Side-chain changes in a nanobody against a Lysinibacillus KTSC domain protein

The target was a KTSC domain-containing protein from Lysinibacillus, possibly just one domain of it. The site lay mostly along its beta strands, where hydrophobic and charged side chains sat close together. The binder was a nanobody of 126 residues. Every structure and binding effect we will discuss was computed, and none was measured.

Target sequence: MKSVNFQLDHHNSLEITQINDQLYEMRLSVNGSISIFYLTREQLCTDSRIEAFQDRLSSDLFTDNK

Starting nanobody: EVQLQASGGGLVQAGGSLRLSCAASGRTSSTLSMAWFRQAPGKEREFVTAISPSGDFTSYTDSVKGRFTISRDNAKNTVYLEMNSLKPEDTAVYYCATIVVLGEVQLDDEEDYDYWGQGTQVTVSS

Computed backbone of the complex, before any changes:
Amino acid sequence: MKSVNFQLDHHNSLEITQINDQLYEMRLSVNGSISIFYLTREQLCTDSRIEAFQDRLSSDLFTDNK
Amino acid sequence: EVQLQASGGGLVQAGGSLRLSCAASGRTSSTLSMAWFRQAPGKEREFVTAISPSGDFTSYTDSVKGRFTISRDNAKNTVYLEMNSLKPEDTAVYYCATIVVLGEVQLDDEEDYDYWGQGTQVTVSS
């Protein structure tokens, strides 16, 4: 499975993993607490928490889905 | 529709080991995280462990850390629970479950799991 990881600051990170062509797992770590989200590509692309990273998602996850 | 079949339970002496299996069938492409819960007689069902779709993230309740190991084989649509150093308090019916509905989930919250197996009995004698 393909994934990208973003270190947001010293204590917070975000990992997004492609499960299949349509589905993604987002793991958000905030001070060691993990939140799990299962999202479609559309839901991921419109998520405000990752707005600053949309260009990288397009280059690293979405274009490699072929 | 996803069907889950749990197996591998039995009677074992304290300190012994068992390996449980949970085979998924049906629309297995919809399965996301999978988990084991257990229910001892007269108690509420409790979370034991869960594994992400990739297998790279696992979660365990504190009482089983270091003794139990969850794994999955996605080619076989099967999740395993290896139980070592078993104790009498591990005696329970063990249920496997899977998430298929999208959104935010808590892996230890049984209400987030959409399909459940029938369970397999584990009995640990002292």

Numbering runs sequentially along each chain and follows no antibody scheme. At the start, the nanobody's CDR1 met the target's Tyr38, CDR2 reached from Ile19 toward Glu15, Glu25 and Arg27, and CDR3 lay along Ile36, Phe37 and Tyr38. Each mutant was made from, and compared with, the best design so far, which we will call the parent sequence. The residues being changed always belong to the nanobody.

1. We begin with Leu32Asn/Ser52Lys/Ser54Ile/Leu102Ala. In CDR1, Leu32 had rested on the target's Tyr38. In CDR2, Ser52 had grazed Glu25 and Ser54 had touched Met1, while Leu102 in CDR3 had lain against Leu23 and Tyr38. Predicted affinity fell, and the mutant could not be placed reliably on the target. Removing two leucines from around Tyr38 may have cost hydrophobic contact, but no single change could be blamed.

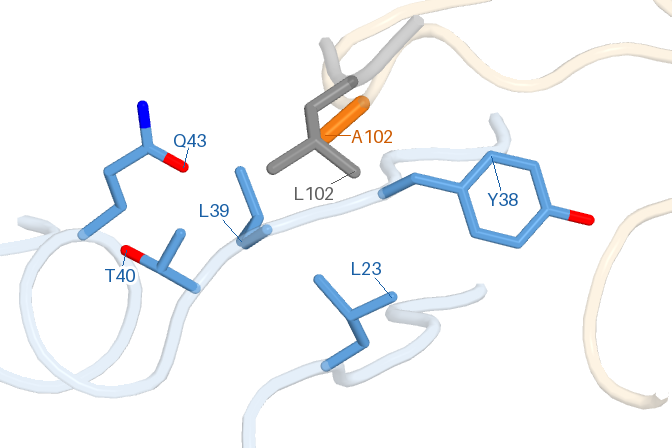
Leu102Ala, overlaid on the parent's pose near the target's Leu23 and Tyr38, with the old side chain gray, the new one orange and target residues blue. Each close-up shows one of several predicted models, with close polar atoms joined by dashes; the description keeps to bonds found in a majority of the models.

2. Leu32Ile/Ser54Asp/Phe57Glu/Leu102Tyr revisited three of those positions and also replaced Phe57, whose ring had leaned on the target's Arg27. This mutant ranked worse and had no trustworthy binding position. One possibility was that the added carboxylates were unwelcome near the target's Glu15 and Glu25, though their effect was not separated from that of the leucine changes.

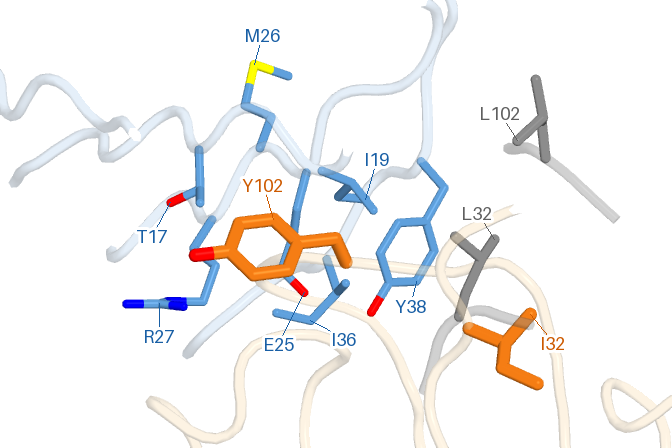
Leu102Tyr and Leu32Ile, overlaid on the parent's pose, with the target's Ile19, Glu25, Ile36 and Tyr38.

3. Ser33Val replaced a CDR1 serine that had hydrogen-bonded to the target's Tyr38. Predicted binding was stronger, and this became the parent sequence. The valine sat against the tyrosine, suggesting that nonpolar contact served better here than a hydrogen bond for which water could compete. Elsewhere, the nanobody's Asp56 lost both its salt bridge to Arg27 and its unfavorable closeness to Glu15 and Glu25, which may also have mattered.

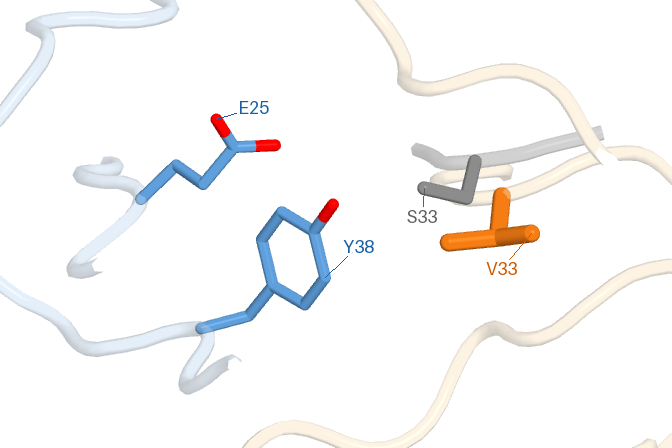
Ser33Val beside the target's Glu25 and Tyr38.

4. Glu104Thr shortened and neutralized a CDR3 residue that had lain against the target's Phe37. Predicted affinity fell sharply, and no dependable complex emerged. Threonine may have lacked the reach of glutamate, or its branching may have disturbed the loop.

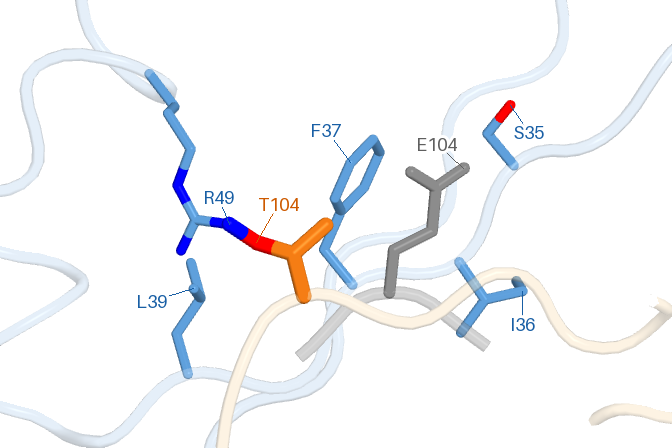
Glu104Thr with the target's Ile36, Phe37 and Arg49.

5. Glu104Trp put a large aromatic ring in place of the same glutamate beside Phe37. It was expected to hurt badly, and the binding position was again uncertain. Since both a smaller and a larger neutral residue had fared poorly, glutamate's charge or flexibility may have mattered. The contact with Phe37 alone did not explain it.

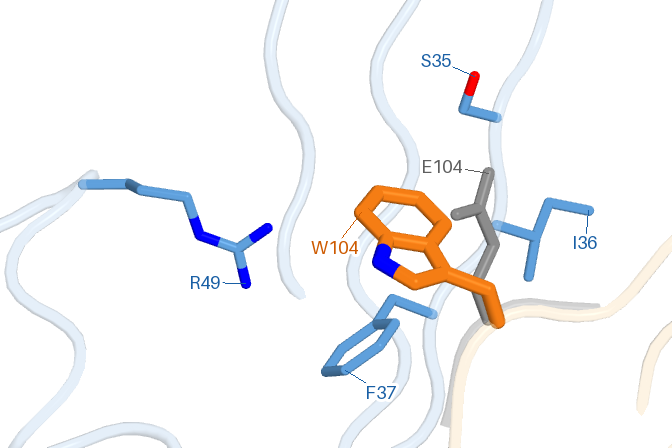
Glu104Trp with the target's Ser35, Phe37 and Arg49.

6. Gly103Arg added a long, charged side chain where CDR3 had made a backbone-to-backbone hydrogen bond with the target's Tyr38. The mutant ranked far worse, with no reliable placement. Glycine takes little room and can adopt backbone angles that strain other residues, and either property could have allowed that close approach.

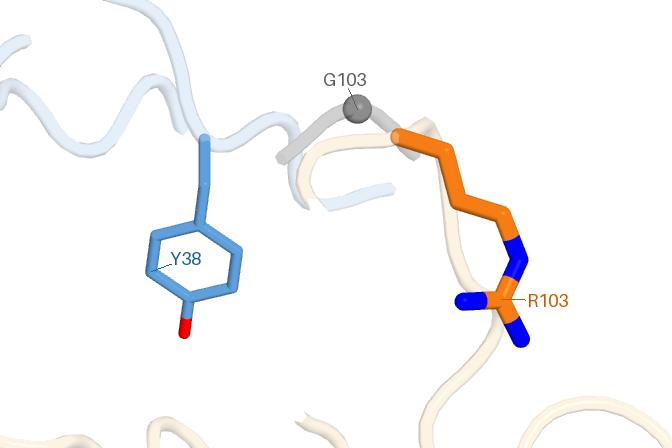
Gly103Arg next to the target's Tyr38.

7. Leu107Trp enlarged a CDR3 residue that had touched the target's Ile36. Predicted affinity was essentially unchanged, so the parent sequence stayed. The tryptophan kept the Ile36 contact and hydrogen-bonded to Tyr38, but the nanobody's Phe57 lost a contact of its own with Ile36. The gain and the loss may have cancelled.

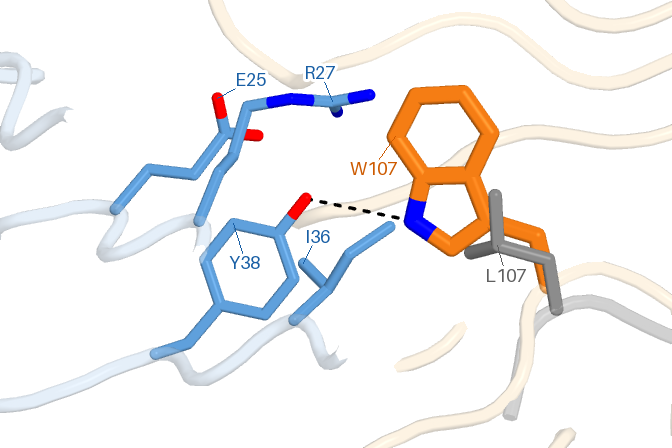
Leu107Trp among the target's Glu25, Arg27, Ile36 and Tyr38.

8. Ser52Val changed a CDR2 serine that had only brushed the target's Glu25 and Tyr38. Predicted affinity rose steeply, and the valine was carried forward. It made light contact with Glu25, Arg27, Ile36 and Tyr38. On the nanobody, Asp56 regained its salt bridge to Arg27 along with its closeness to Glu15, and Ser54 left Met1. Such modest contacts did not fully account for so large a gain, but valine may have filled a gap or steadied the loop.

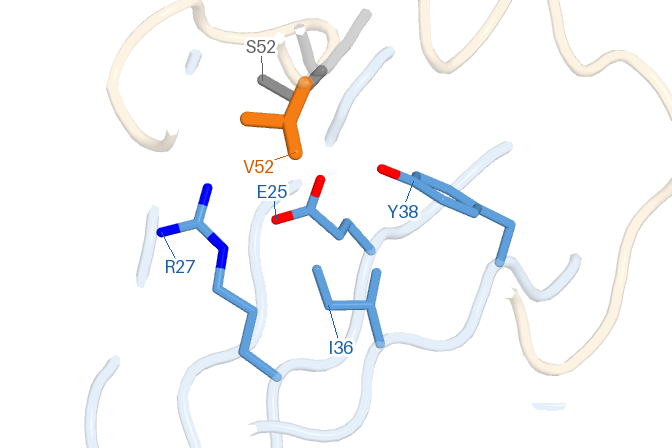
Ser52Val facing the target's Glu25, Arg27, Ile36 and Tyr38.

9. Val105Leu lengthened a CDR3 side chain that had nestled against the target's Ile36 and Tyr38, while its backbone hydrogen-bonded to that of Ile36. Predicted binding was much weaker, and the complex was poorly defined. Valine is compact and favors an extended backbone, so leucine may have crowded the site or loosened the pairing with the target's strand.

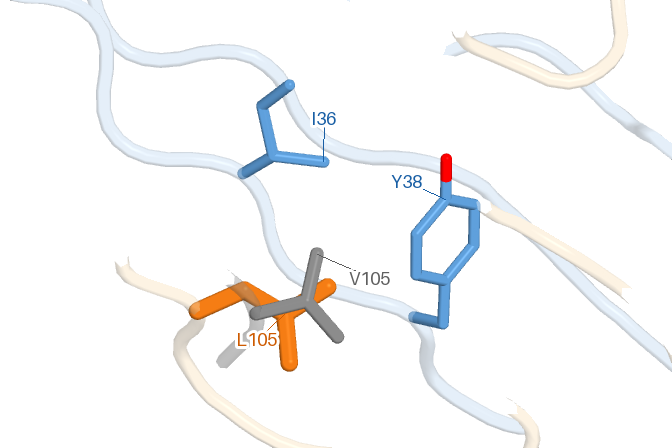
Val105Leu by the target's Ile36 and Tyr38.

10. Thr31Val exchanged a hydroxyl for a methyl group at a CDR1 position with no persistent target contact. The mutant ranked about level with the parent sequence and was not kept. The valine found no lasting partner either, which probably explained the lack of effect.

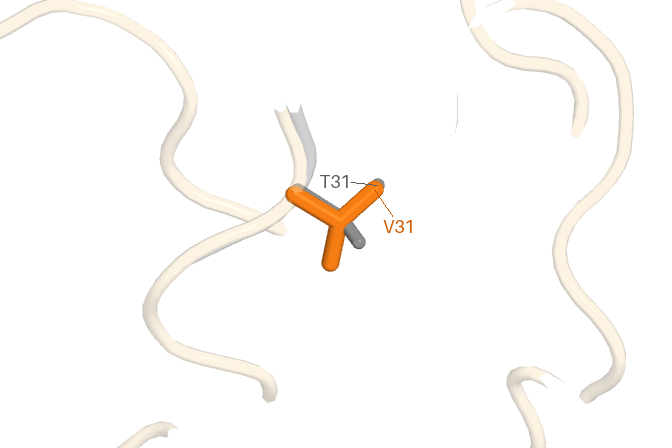
Thr31Val, with no target residue close enough to be drawn.

11. Next came Val33Pro/Pro53Leu/Asp56Arg/Gln106Asp. Val33 had touched the target's Tyr38, and Pro53 both Ile19 and Tyr38. Asp56 had paired with Arg27 while sitting near the like-charged Glu15, and Gln106 had had no regular partner. Together the changes were expected to enhance affinity, and all four entered the parent sequence. Pro33 stayed on Tyr38, while Leu53 kept the proline's contacts and added backbone hydrogen bonds to Glu25 and Tyr38. Arg56 formed a salt bridge with Glu15, lay against it and Thr17, and hydrogen-bonded to Ser3. Asp106 remained free of the target. Around them, the nanobody's Ser54 gained hydrogen bonds to Glu25 and Val52 settled against Ile36, while Phe57 left Ile36 and Leu102 left Leu23. Turning repulsion into attraction at Glu15 plausibly helped, as did removing a proline, whose backbone cannot donate a hydrogen bond. Their individual shares remained unknown.

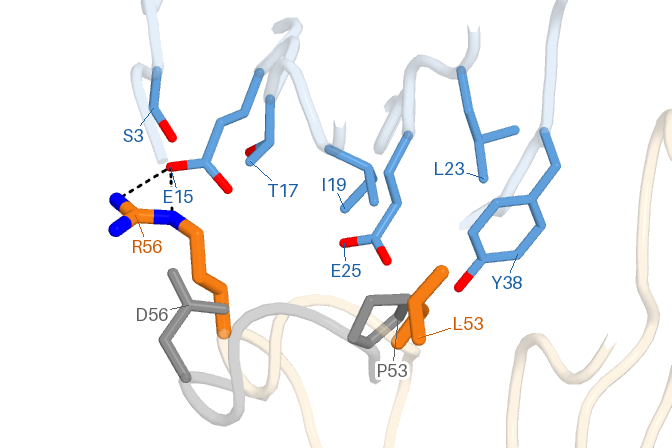
Pro53Leu and Asp56Arg with the target's Ser3, Glu15, Thr17, Ile19, Glu25 and Tyr38.

12. Leu32Ala trimmed the CDR1 leucine that had rested on the target's Tyr38. The change was expected to reduce affinity greatly. Alanine still reached the tyrosine, so merely touching it was apparently not enough. Leucine probably buried more surface or gave the neighboring loops better support.

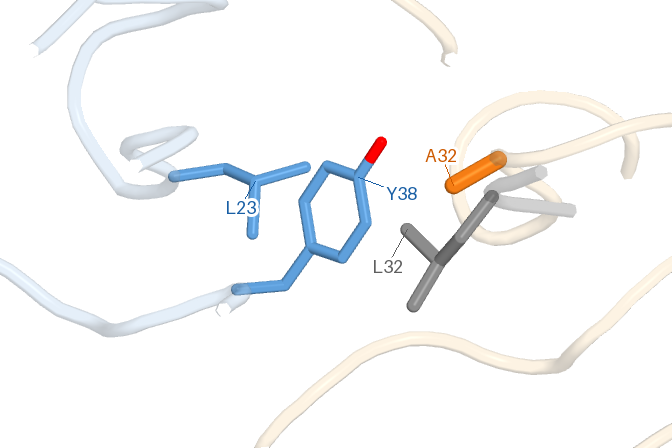
Leu32Ala near the target's Leu23 and Tyr38.

13. Arg56Ser/Leu102Tyr/Glu104Pro/Val105Ile altered the arginine that had engaged the target's Ser3, Glu15 and Thr17. It also changed three CDR3 residues: Leu102 on Tyr38, Glu104 on Phe37, and Val105 on Ile36 and Tyr38. Predicted affinity fell a long way. Ser56 only skimmed Glu15 and Glu25, with no salt bridge. Yet Tyr102 spread across Leu23, Tyr38, Leu39 and Thr40, and Pro104 and Ile105 preserved their predecessors' contacts. Broader contact thus did not ensure a better design. The lost arginine was a likely cause, although positions 104 and 105 had each proved sensitive on their own.

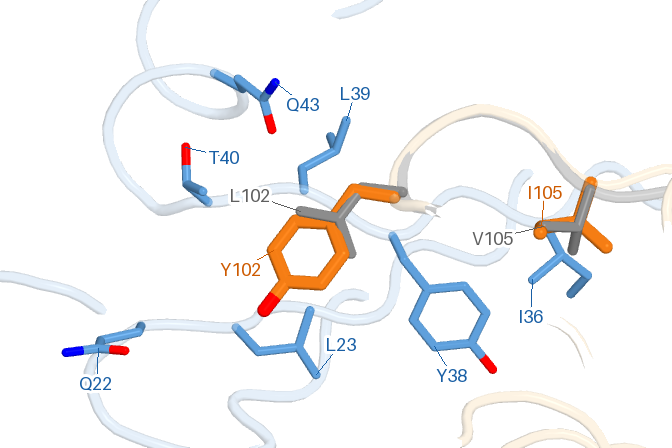
Leu102Tyr and Val105Ile with the target's Leu23, Ile36, Tyr38, Leu39 and Thr40.

14. In Pro33His/Arg56His/Phe57Trp/Leu107Ile, the outgoing proline had touched the target's Tyr38, and the arginine had paired with Glu15. The phenylalanine had lain on Arg27 and Ile34, and the leucine on Ile36. The result ranked far worse. His33 and Ile107 kept the old contacts, and Trp57 added Ile36, but His56 made only faint contact with Ser3, Glu15 and Thr17. Histidine is shorter than arginine and mostly neutral, so the missing salt bridge was again a suspect, though not an isolated one.

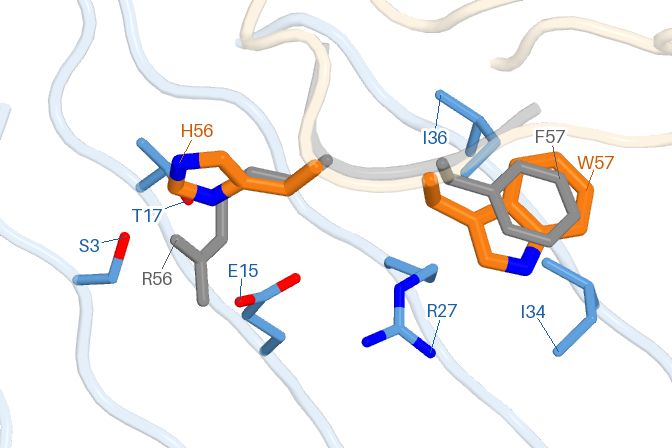
Arg56His and Phe57Trp with the target's Glu15, Thr17, Arg27, Ile34 and Ile36.

15. Leu53Gly removed the side chain that had lain against the target's Ile19 and Tyr38, at a position whose backbone bonded to Glu25 and Tyr38. Predicted binding was weaker. The backbone hydrogen bonds survived, but the hydrophobic contacts disappeared. The nanobody's Thr31 now touched Met1 and Ile19, and Ser54 touched Thr17, while Leu32 lost Tyr38 and Arg56 lost its bond to Ser3. The leucine side chain therefore seemed to contribute both directly and by holding its neighbors in place.

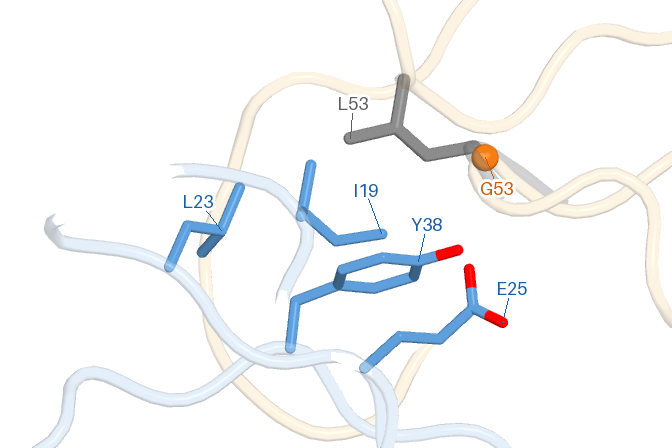
Leu53Gly near the target's Ile19, Leu23, Glu25 and Tyr38.

16. Leu53Pro/Ser54Leu/Arg56His/Val105Phe changed that same leucine, the serine bonded to the target's Glu25, the arginine paired with Glu15, and the valine against Ile36 and Tyr38. The combination was expected to hurt severely, and it gave no credible binding arrangement. It removed hydrogen-bond donors and a positive charge from CDR2 while adding bulk to CDR3, any of which could have contributed.

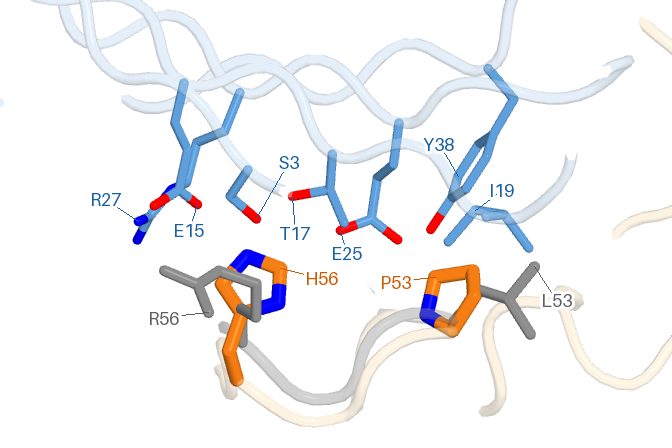
Arg56His and Leu53Pro, overlaid on the parent's pose, with the target's Glu15, Ile19, Glu25 and Tyr38.

17. Pro33Tyr/Arg56Tyr/Gly103Thr/Leu107Glu replaced the proline and glycine that had met the target's Tyr38, the arginine at Glu15, and the leucine on Ile36. Predicted affinity fell markedly, and the mutant's position could not be established. Crowding near Tyr38, loss of the salt bridge and a charge beside the hydrophobic Ile36 were all possible reasons.

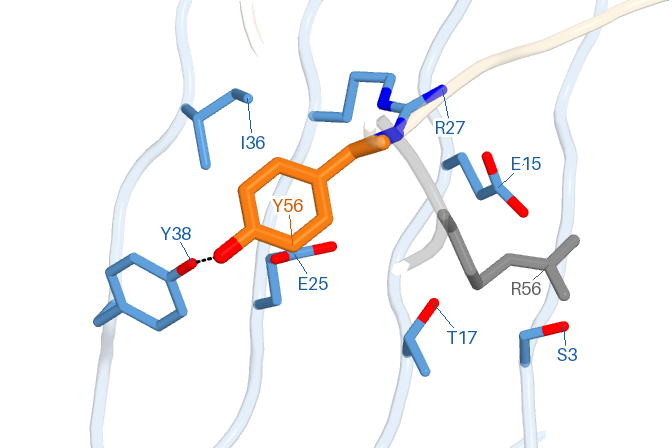
Arg56Tyr with the target's Ser3, Glu15, Thr17, Glu25 and Arg27.

The best design overall was mutant 11, which differed from the start by Ser33Pro/Ser52Val/Pro53Leu/Asp56Arg/Gln106Asp. It ranked far better than the starting nanobody, although its predicted interface was only moderately confident.

Final nanobody: EVQLQASGGGLVQAGGSLRLSCAASGRTSSTLPMAWFRQAPGKEREFVTAIVLSGRFTSYTDSVKGRFTISRDNAKNTVYLEMNSLKPEDTAVYYCATIVVLGEVDLDDEEDYDYWGQGTQVTVSS

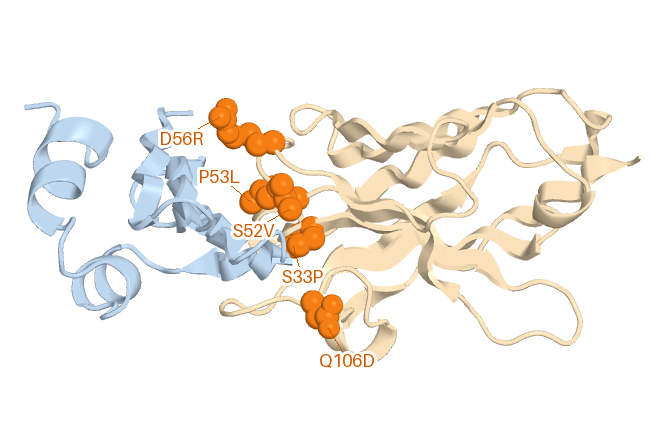
The whole final complex, with the target pale blue, the nanobody pale orange and side chains that differ from the start as orange spheres.

So what did this target want from a binder? The predictions favored nonpolar side chains around the target's Tyr38: leucine at nanobody positions 32 and 53, and a compact valine or proline at 33. They also favored valine at 52, near Glu25 and Ile36. Toward the acidic Glu15 and Glu25, they favored Arg56 and the hydrogen-bonding Ser54, although neither was tested alone.

Along the target's strand from Ile36 to Tyr38, the predictions favored keeping the nanobody's Gly103, Glu104 and Val105, with backbone hydrogen bonds on either side of the glutamate. Phe57, Leu102 and Leu107 completed the interface, and position 107 also tolerated tryptophan. The changes to avoid were shrinking the leucines at 32 and 53, adding bulk at 103 or 105, replacing Glu104, and probably giving up the positive charge that faced the target's Glu15.